# Substitutions in a minibinder against a bacterial DUF4911 domain-containing protein

The target is a bacterial DUF4911 domain-containing protein, or possibly one domain of it.

Target sequence: MDTISLLIQIPPQEIAYLSFVLESYEGVAVSRTVDPHKGLVELMVSPHLREEIDAILKDLTREFTVQEVTPAATG

Starting binder: SEVRERFERMYFIARRLLEKLRRKFGDTPRLREWRRRLDRIKERYEEVVEEAEDEEDEEAEEEVEELGKQLRRVMKEMVAFEQNN

The two are predicted to dock like this:
Amino acid sequence: MDTISLLIQIPPQEIAYLSFVLESYEGVAVSRTVDPHKGLVELMVSPHLREEIDAILKDLTREFTVQEVTPAATG
Amino acid sequence: SEVRERFERMYFIARRLLEKLRRKFGDTPRLREWRRRLDRIKERYEEVVEEAEDEEDEEAEEEVEELGKQLRRVMKEMVAFEQNN
Repeated sequence: MDTISLLIQIPPQEIAYLSFVLESYEGVAVSRTVDPHKGLVELMVSPHLREEIDAILKDLTREFTVQEVTPAATG
Repeated sequence: SEVRERFERMYFIARRLLEKLRRKFGDTPRLREWRRRLDRIKERYEEVVEEAEDEEDEEAEEEVEELGKQLRRVMKEMVAFEQNN
């Protein structure tokens, strides 16, 4: 199983919305809440669908802040 | 066009969210109202695209962007509903 791990920070109240959006897009990504209070979410994305997830995240940024987090920098 | 693809992607998602709620809560008046709003948004979208001069029609793209905002508003309402019920 080939997946890319993408860590993002979003407003905590938007986690449920993100999860719904990703689940409706069967196979694009699986989300896991890393820290519900800080809004840290890990997306496990199929590499061939990376552009689709980027488009979805870009769409969501029109509504709220979505920041990609580099795991080593969050140390 | 990227704007049209973005709208169609989100519209597909919105329809799946609506169906998810229908399976969970049944066909309620609230879900019927969301369906009507999504239908009206899609109908307007199709009119805008049909009347556009080309895929670079700035006025058409601006209206598609506005329809996208309306679409996302419905999606947020649906998610909030599930969280509260």

Every structure and binding outcome here comes from prediction, and none has been measured.

1. R9M, in the binder's first helix, underperforms the starting design in silico. The arginine rests against target A55 and forms a salt bridge with D59. Methionine cannot pair with that charge, a plausible cause, but this candidate's placement is too uncertain to reveal its contacts.

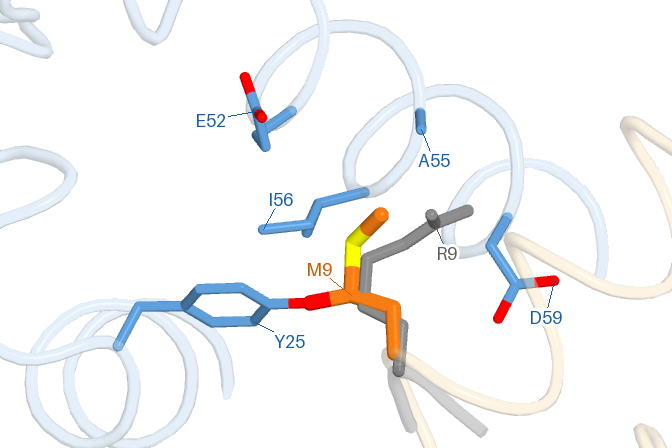
R9M, with the old side chain gray, the new one orange, and target Y25, E52, A55, I56 and D59 blue. Each close-up shows one of several predicted models, with close polar atoms joined by dashes; the discussion ignores those that don't recur across predictions.

2. V3N, also in helix 1, leaves predicted binding essentially unchanged. Neither valine nor asparagine keeps a consistent contact with the target here, and the starting design remains the incumbent.

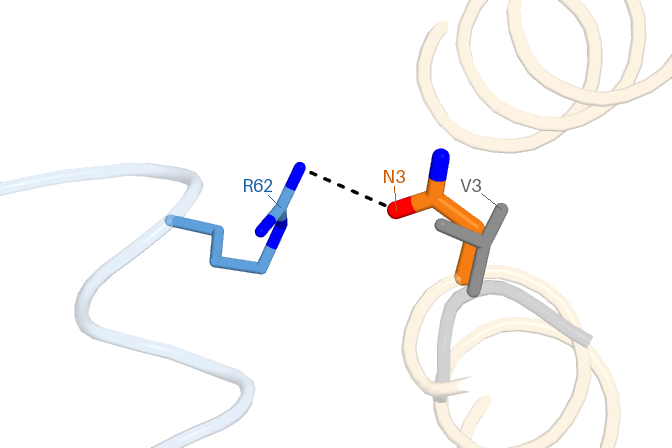
V3N near target R62, with the old binder overlaid on the new pose.

3. L17G, in helix 1, brings a large predicted gain. Leucine lies against target F20, whereas glycine only grazes F20 and S24. Binder E82 also loses its contact with F20. Improvement despite less contact suggests that leucine crowds this spot and that removing the side chain lets the helix settle. L17G is carried forward.

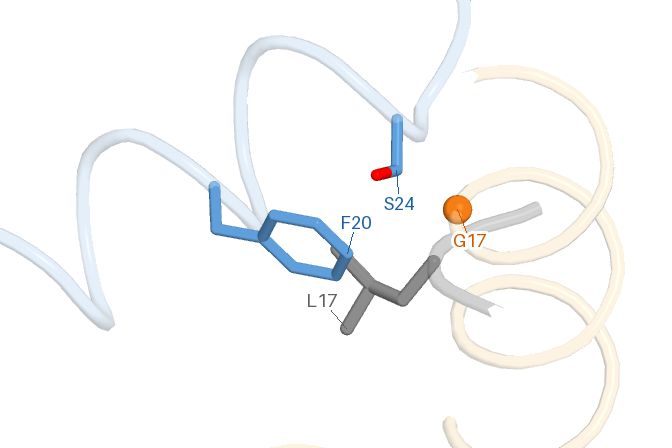
L17G beside target F20 and S24.

4. With K20R/R72Y, in helices 1 and 3, the modelled interface improves. Binder R20 keeps lysine's contact with target F20 and salt bridge to E23, adding packing against E23. Binder Y72 trades a salt bridge with target E63 for a hydrogen bond to E14, its ring nestling among Y17, E63 and F64. Binder M10 also meets target D59. Either substitution could be responsible, and both join the incumbent.

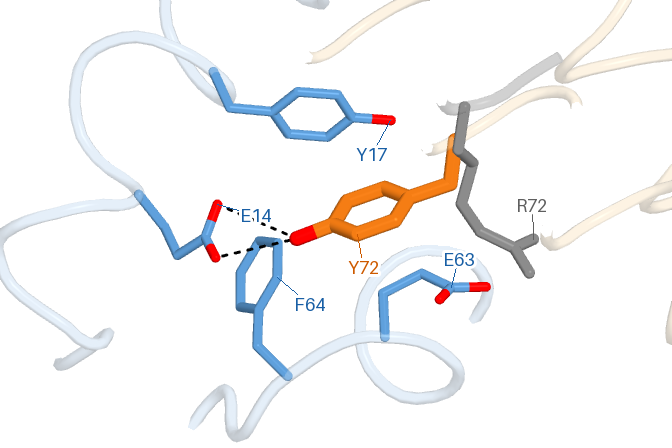
R72Y among target E14, Y17, E63 and F64.

5. R16A, in helix 1, performs about as well as the incumbent in silico and is not kept. Alanine still touches target S24 but gives up the salt bridge to E26, while binder M75 picks up target F20. That charge pair appears dispensable.

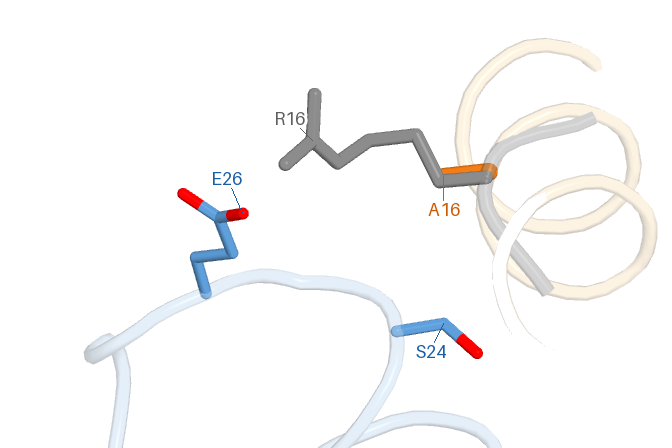
R16A with target S24 and E26.

6. R9A/Y72K, in helices 1 and 3, is expected to be a much weaker binder. Alanine loses arginine's hold on target A55 and D59, and lysine offers only a salt bridge to E63 in place of tyrosine's packing and hydrogen bond. Binder E2 also parts from target K58, and binder R6 and M10 from D59. The cost cannot be divided between the substitutions.

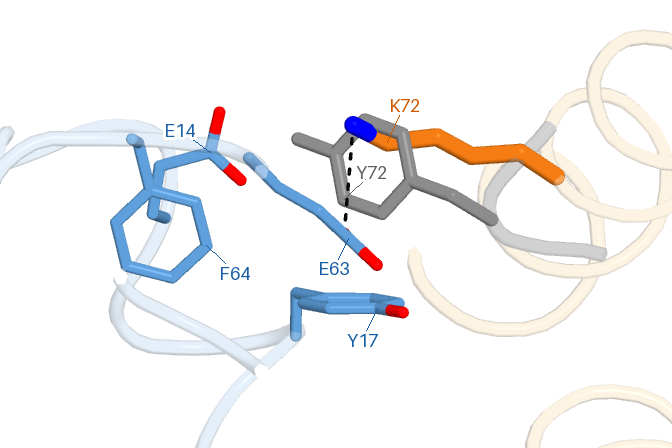
Y72K with target E14, Y17, E63 and F64.

7. G17H, in helix 1, produces a large predicted loss. Histidine presses against target F20 and S24 and hydrogen-bonds to both, yet binder L21 loses F20 and binder M10 loses target D59. Like leucine, it probably props the helix away from the surface, which local hydrogen bonds cannot offset.

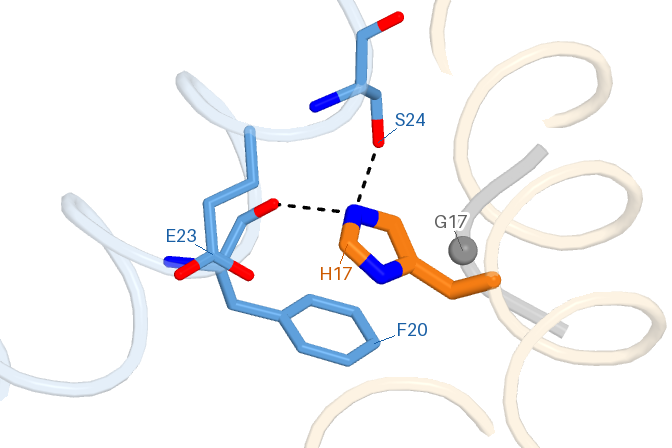
G17H beside target F20, E23 and S24.

8. With E2K/E65P, in helices 1 and 3, the modelled interface deteriorates. The binder's glutamates form salt bridges to target K58 and R62, respectively. Lysine finds no lasting partner, and proline only brushes R62. Lost charge pairing may explain the result, as may proline's tendency to disrupt helices.

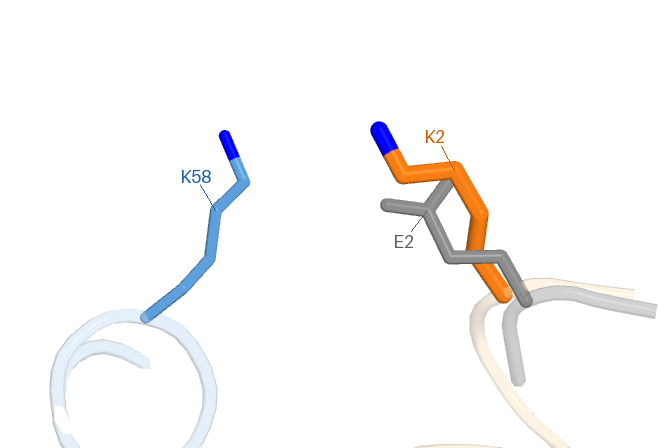
E2K near target K58.

9. Y72D, in helix 3, underperforms the incumbent in silico. Aspartate gives up the hydrogen bond to target E14 and the aromatic contacts with Y17 and F64. It still touches target E63, but this brings negative charges together, probably a poor exchange for the ring.

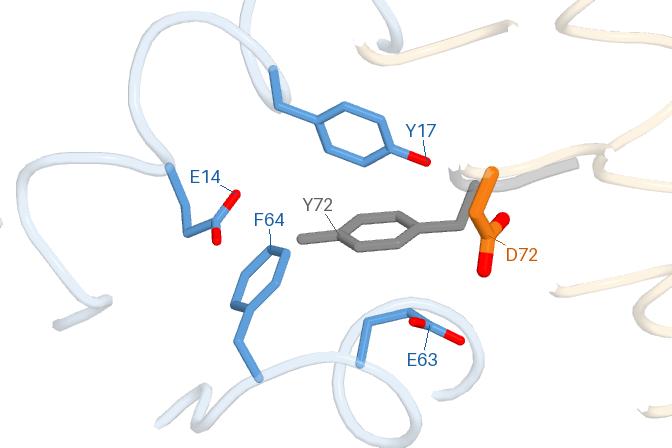
Y72D with target E14, Y17, E63 and F64.

10. Y72A gives a predicted loss. Of tyrosine's helix 3 contacts, alanine retains only a faint touch on target E63. Since no charge is introduced, the result suggests that the ring and its hydroxyl contribute in their own right.

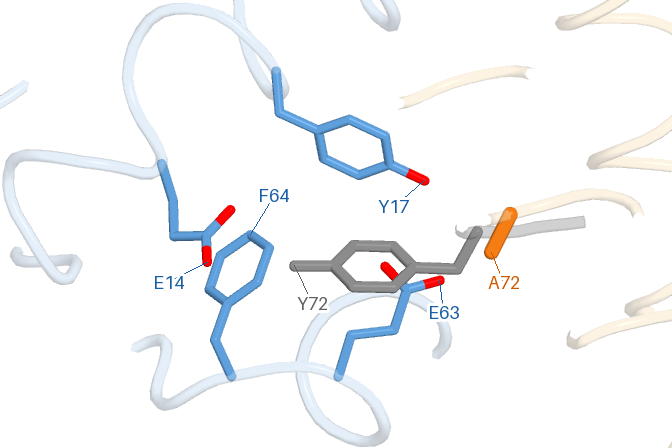
Y72A with target E14, Y17, E63 and F64.

11. R9W, in helix 1, is expected to be a much weaker binder. Tryptophan lies against target Y25, I56 and D59, but the salt bridge to D59 disappears, as does binder M10's contact there. Together with the methionine candidate, this suggests that hydrophobic surface cannot replace arginine's charge.

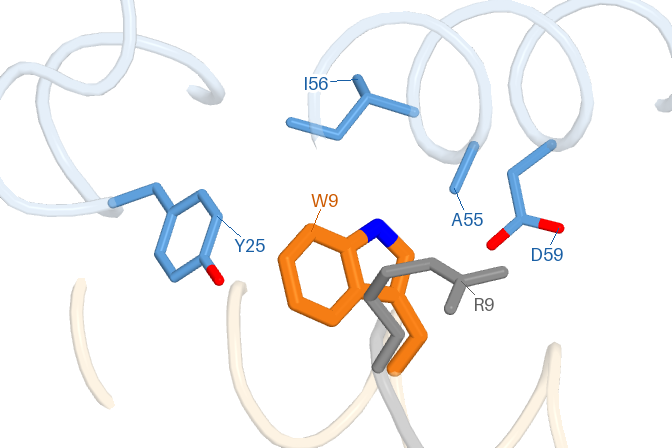
R9W among target Y25, A55, I56 and D59.

12. With Y72N, in helix 3, the modelled interface deteriorates sharply. Asparagine merely skims target Q13, E14 and Y17, and the binder shifts. Its R6 leaves target D59 for E14 and E63, its R9 pairs with E63, and its E2 loses target K58. Tyrosine may therefore help position the whole binder.

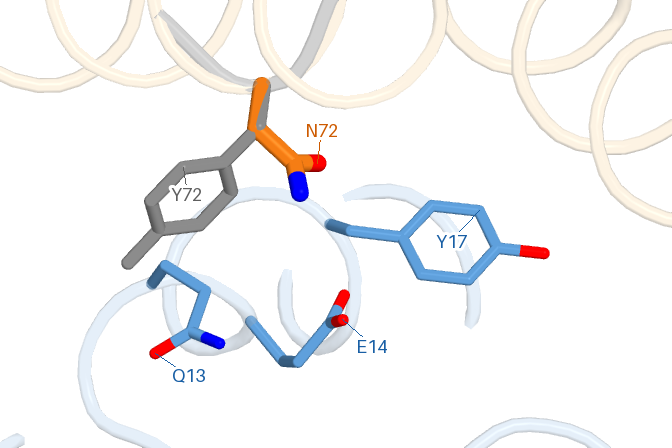
Y72N near target Q13, E14 and Y17, with the old binder overlaid on the new pose.

13. V3N, now made alongside L17G/K20R/R72Y, outperforms the incumbent in silico and is kept. Where valine has no stable partner, asparagine hydrogen-bonds from helix 1 to target R62. Binder R6 gains a salt bridge to target E63, although binder E65 loses R62 and binder M10 loses target D59. The same substitution is neutral in candidate 2, so its value seems to depend on the surrounding interface.

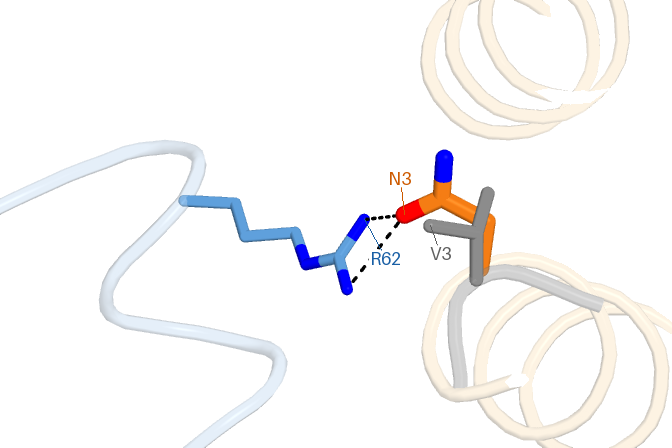
V3N beside target R62.

14. M10F, in helix 1, leads to a predicted loss. Methionine lightly touches target Y17 and D59, while phenylalanine sits against D59 and L60. However, binder N3, R6 and R9 lose their respective contacts with target R62, E63 and A55. The rigid ring may gain its packing at its neighbours' expense.

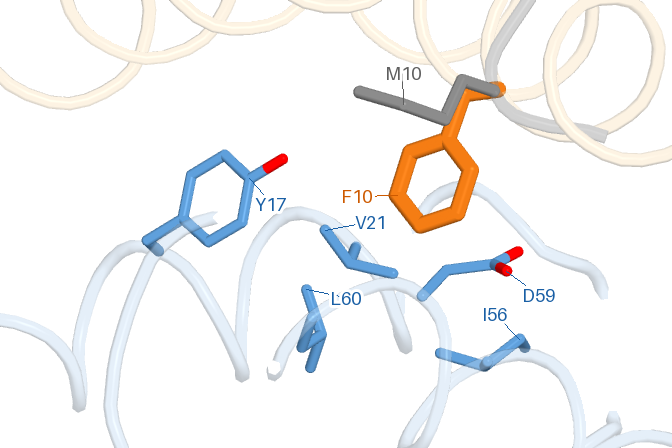
M10F among target Y17, V21, I56, D59 and L60.

15. R20K/E82F, in helices 1 and 3, underperforms in silico. Lysine preserves the salt bridge to target E23 but lacks arginine's packing against F20 and E23. Phenylalanine removes a negative charge near E23 without finding a steady contact. The lost packing is a plausible cause, though neither substitution is tested alone.

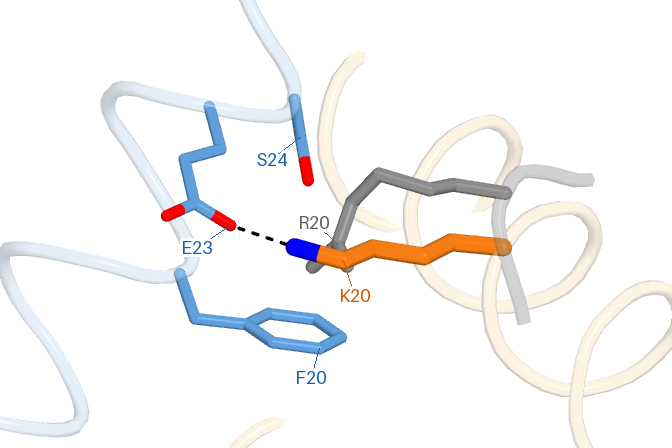
R20K with target F20, E23 and S24.

16. E2Q/Y72N, in helices 1 and 3, brings a large predicted loss. Glutamine drops the salt bridge to target K58. Asparagine hydrogen-bonds to target E14 and the Q13 backbone, but lacks tyrosine's packing against Y17 and E63. The binder shifts, as with Y72N alone, and its N3 releases target R62. Hydrogen bonding at position 72 seems insufficient to hold it in place.

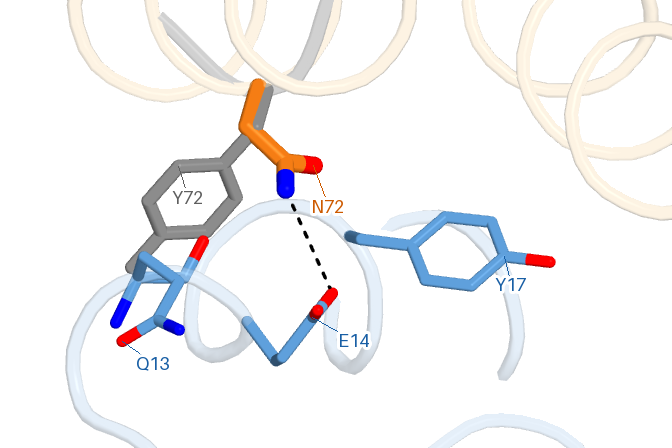
Y72N near target Q13, E14 and Y17, with the old binder overlaid on the new pose.

17. M75W, in helix 3, is expected to be a far weaker binder. Methionine rests against target Y17, whereas tryptophan reaches V21 and L60 instead. Binder Y72 loses Y17, and binder K76 loses its salt bridge to target E14, suggesting that the bulky ring unsettles this stretch of helix.

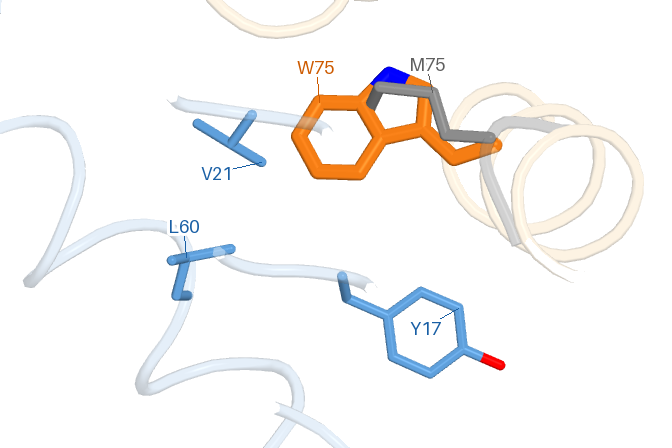
M75W among target Y17, V21 and L60.

18. L21T, in helix 1, makes no clear difference in silico and is not kept. Threonine gives up leucine's contact with target F20, but binder I13 gains contacts with F20 and S24, including a backbone hydrogen bond to the latter. These changes may offset each other.

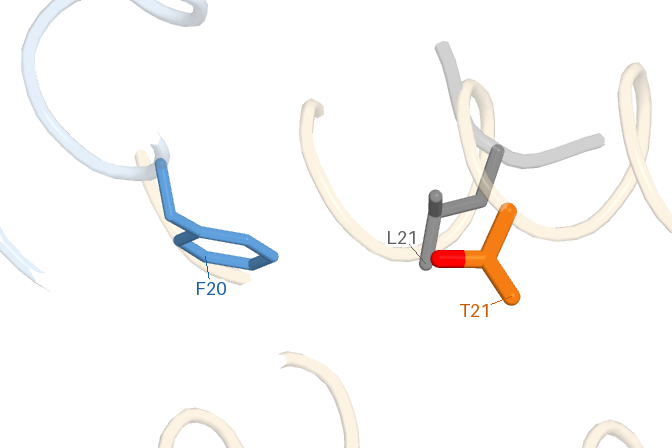
L21T beside target F20.

19. R16T, in helix 1, leaves predicted binding about level, so the incumbent stands. Threonine touches target S24 just as arginine does. As with alanine earlier, a short side chain appears sufficient here.

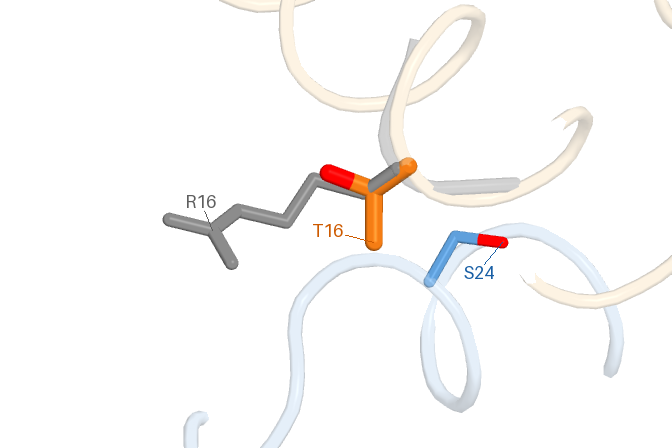
R16T beside target S24.

The best design overall is candidate 13, carrying V3N/L17G/K20R/R72Y. It is expected to be a much stronger binder than the start, and its interface is modelled with confidence.

Final binder: SENRERFERMYFIARRGLERLRRKFGDTPRLREWRRRLDRIKERYEEVVEEAEDEEDEEAEEEVEELGKQLYRVMKEMVAFEQNN

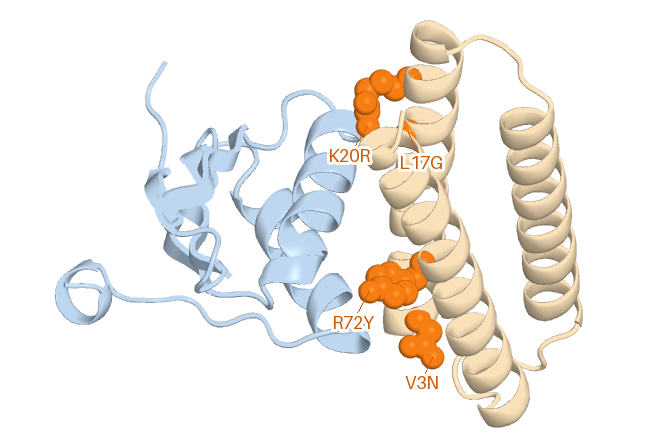
The final complex, with the target pale blue, the binder pale orange and side chains that differ from the start as orange spheres.

On binder helix 1, the predictions favor arginine at position 9 to pair with target D59, and glycine at 17, where target F20 and S24 seem to leave little room. Asparagine at 3 helps in the improved background, where it reaches target R62. The best design also pairs binder E2 with target K58 and sets binder R20 against target F20 and E23, though neither position is varied alone. Binder positions 16 and 21 tolerate the smaller residues tried.

On helix 3, the predictions favor tyrosine at 72, combining a hydrogen bond to target E14 with packing against Y17 and E63, and flexible methionine over tryptophan at 75. Binder I13 and V79 supply hydrophobic contacts and K76 a salt bridge, all untested by substitution. The models argue against leucine or histidine at 17, bulky rings at 9, 10 or 75, removing the charge at 9, and short side chains at 72.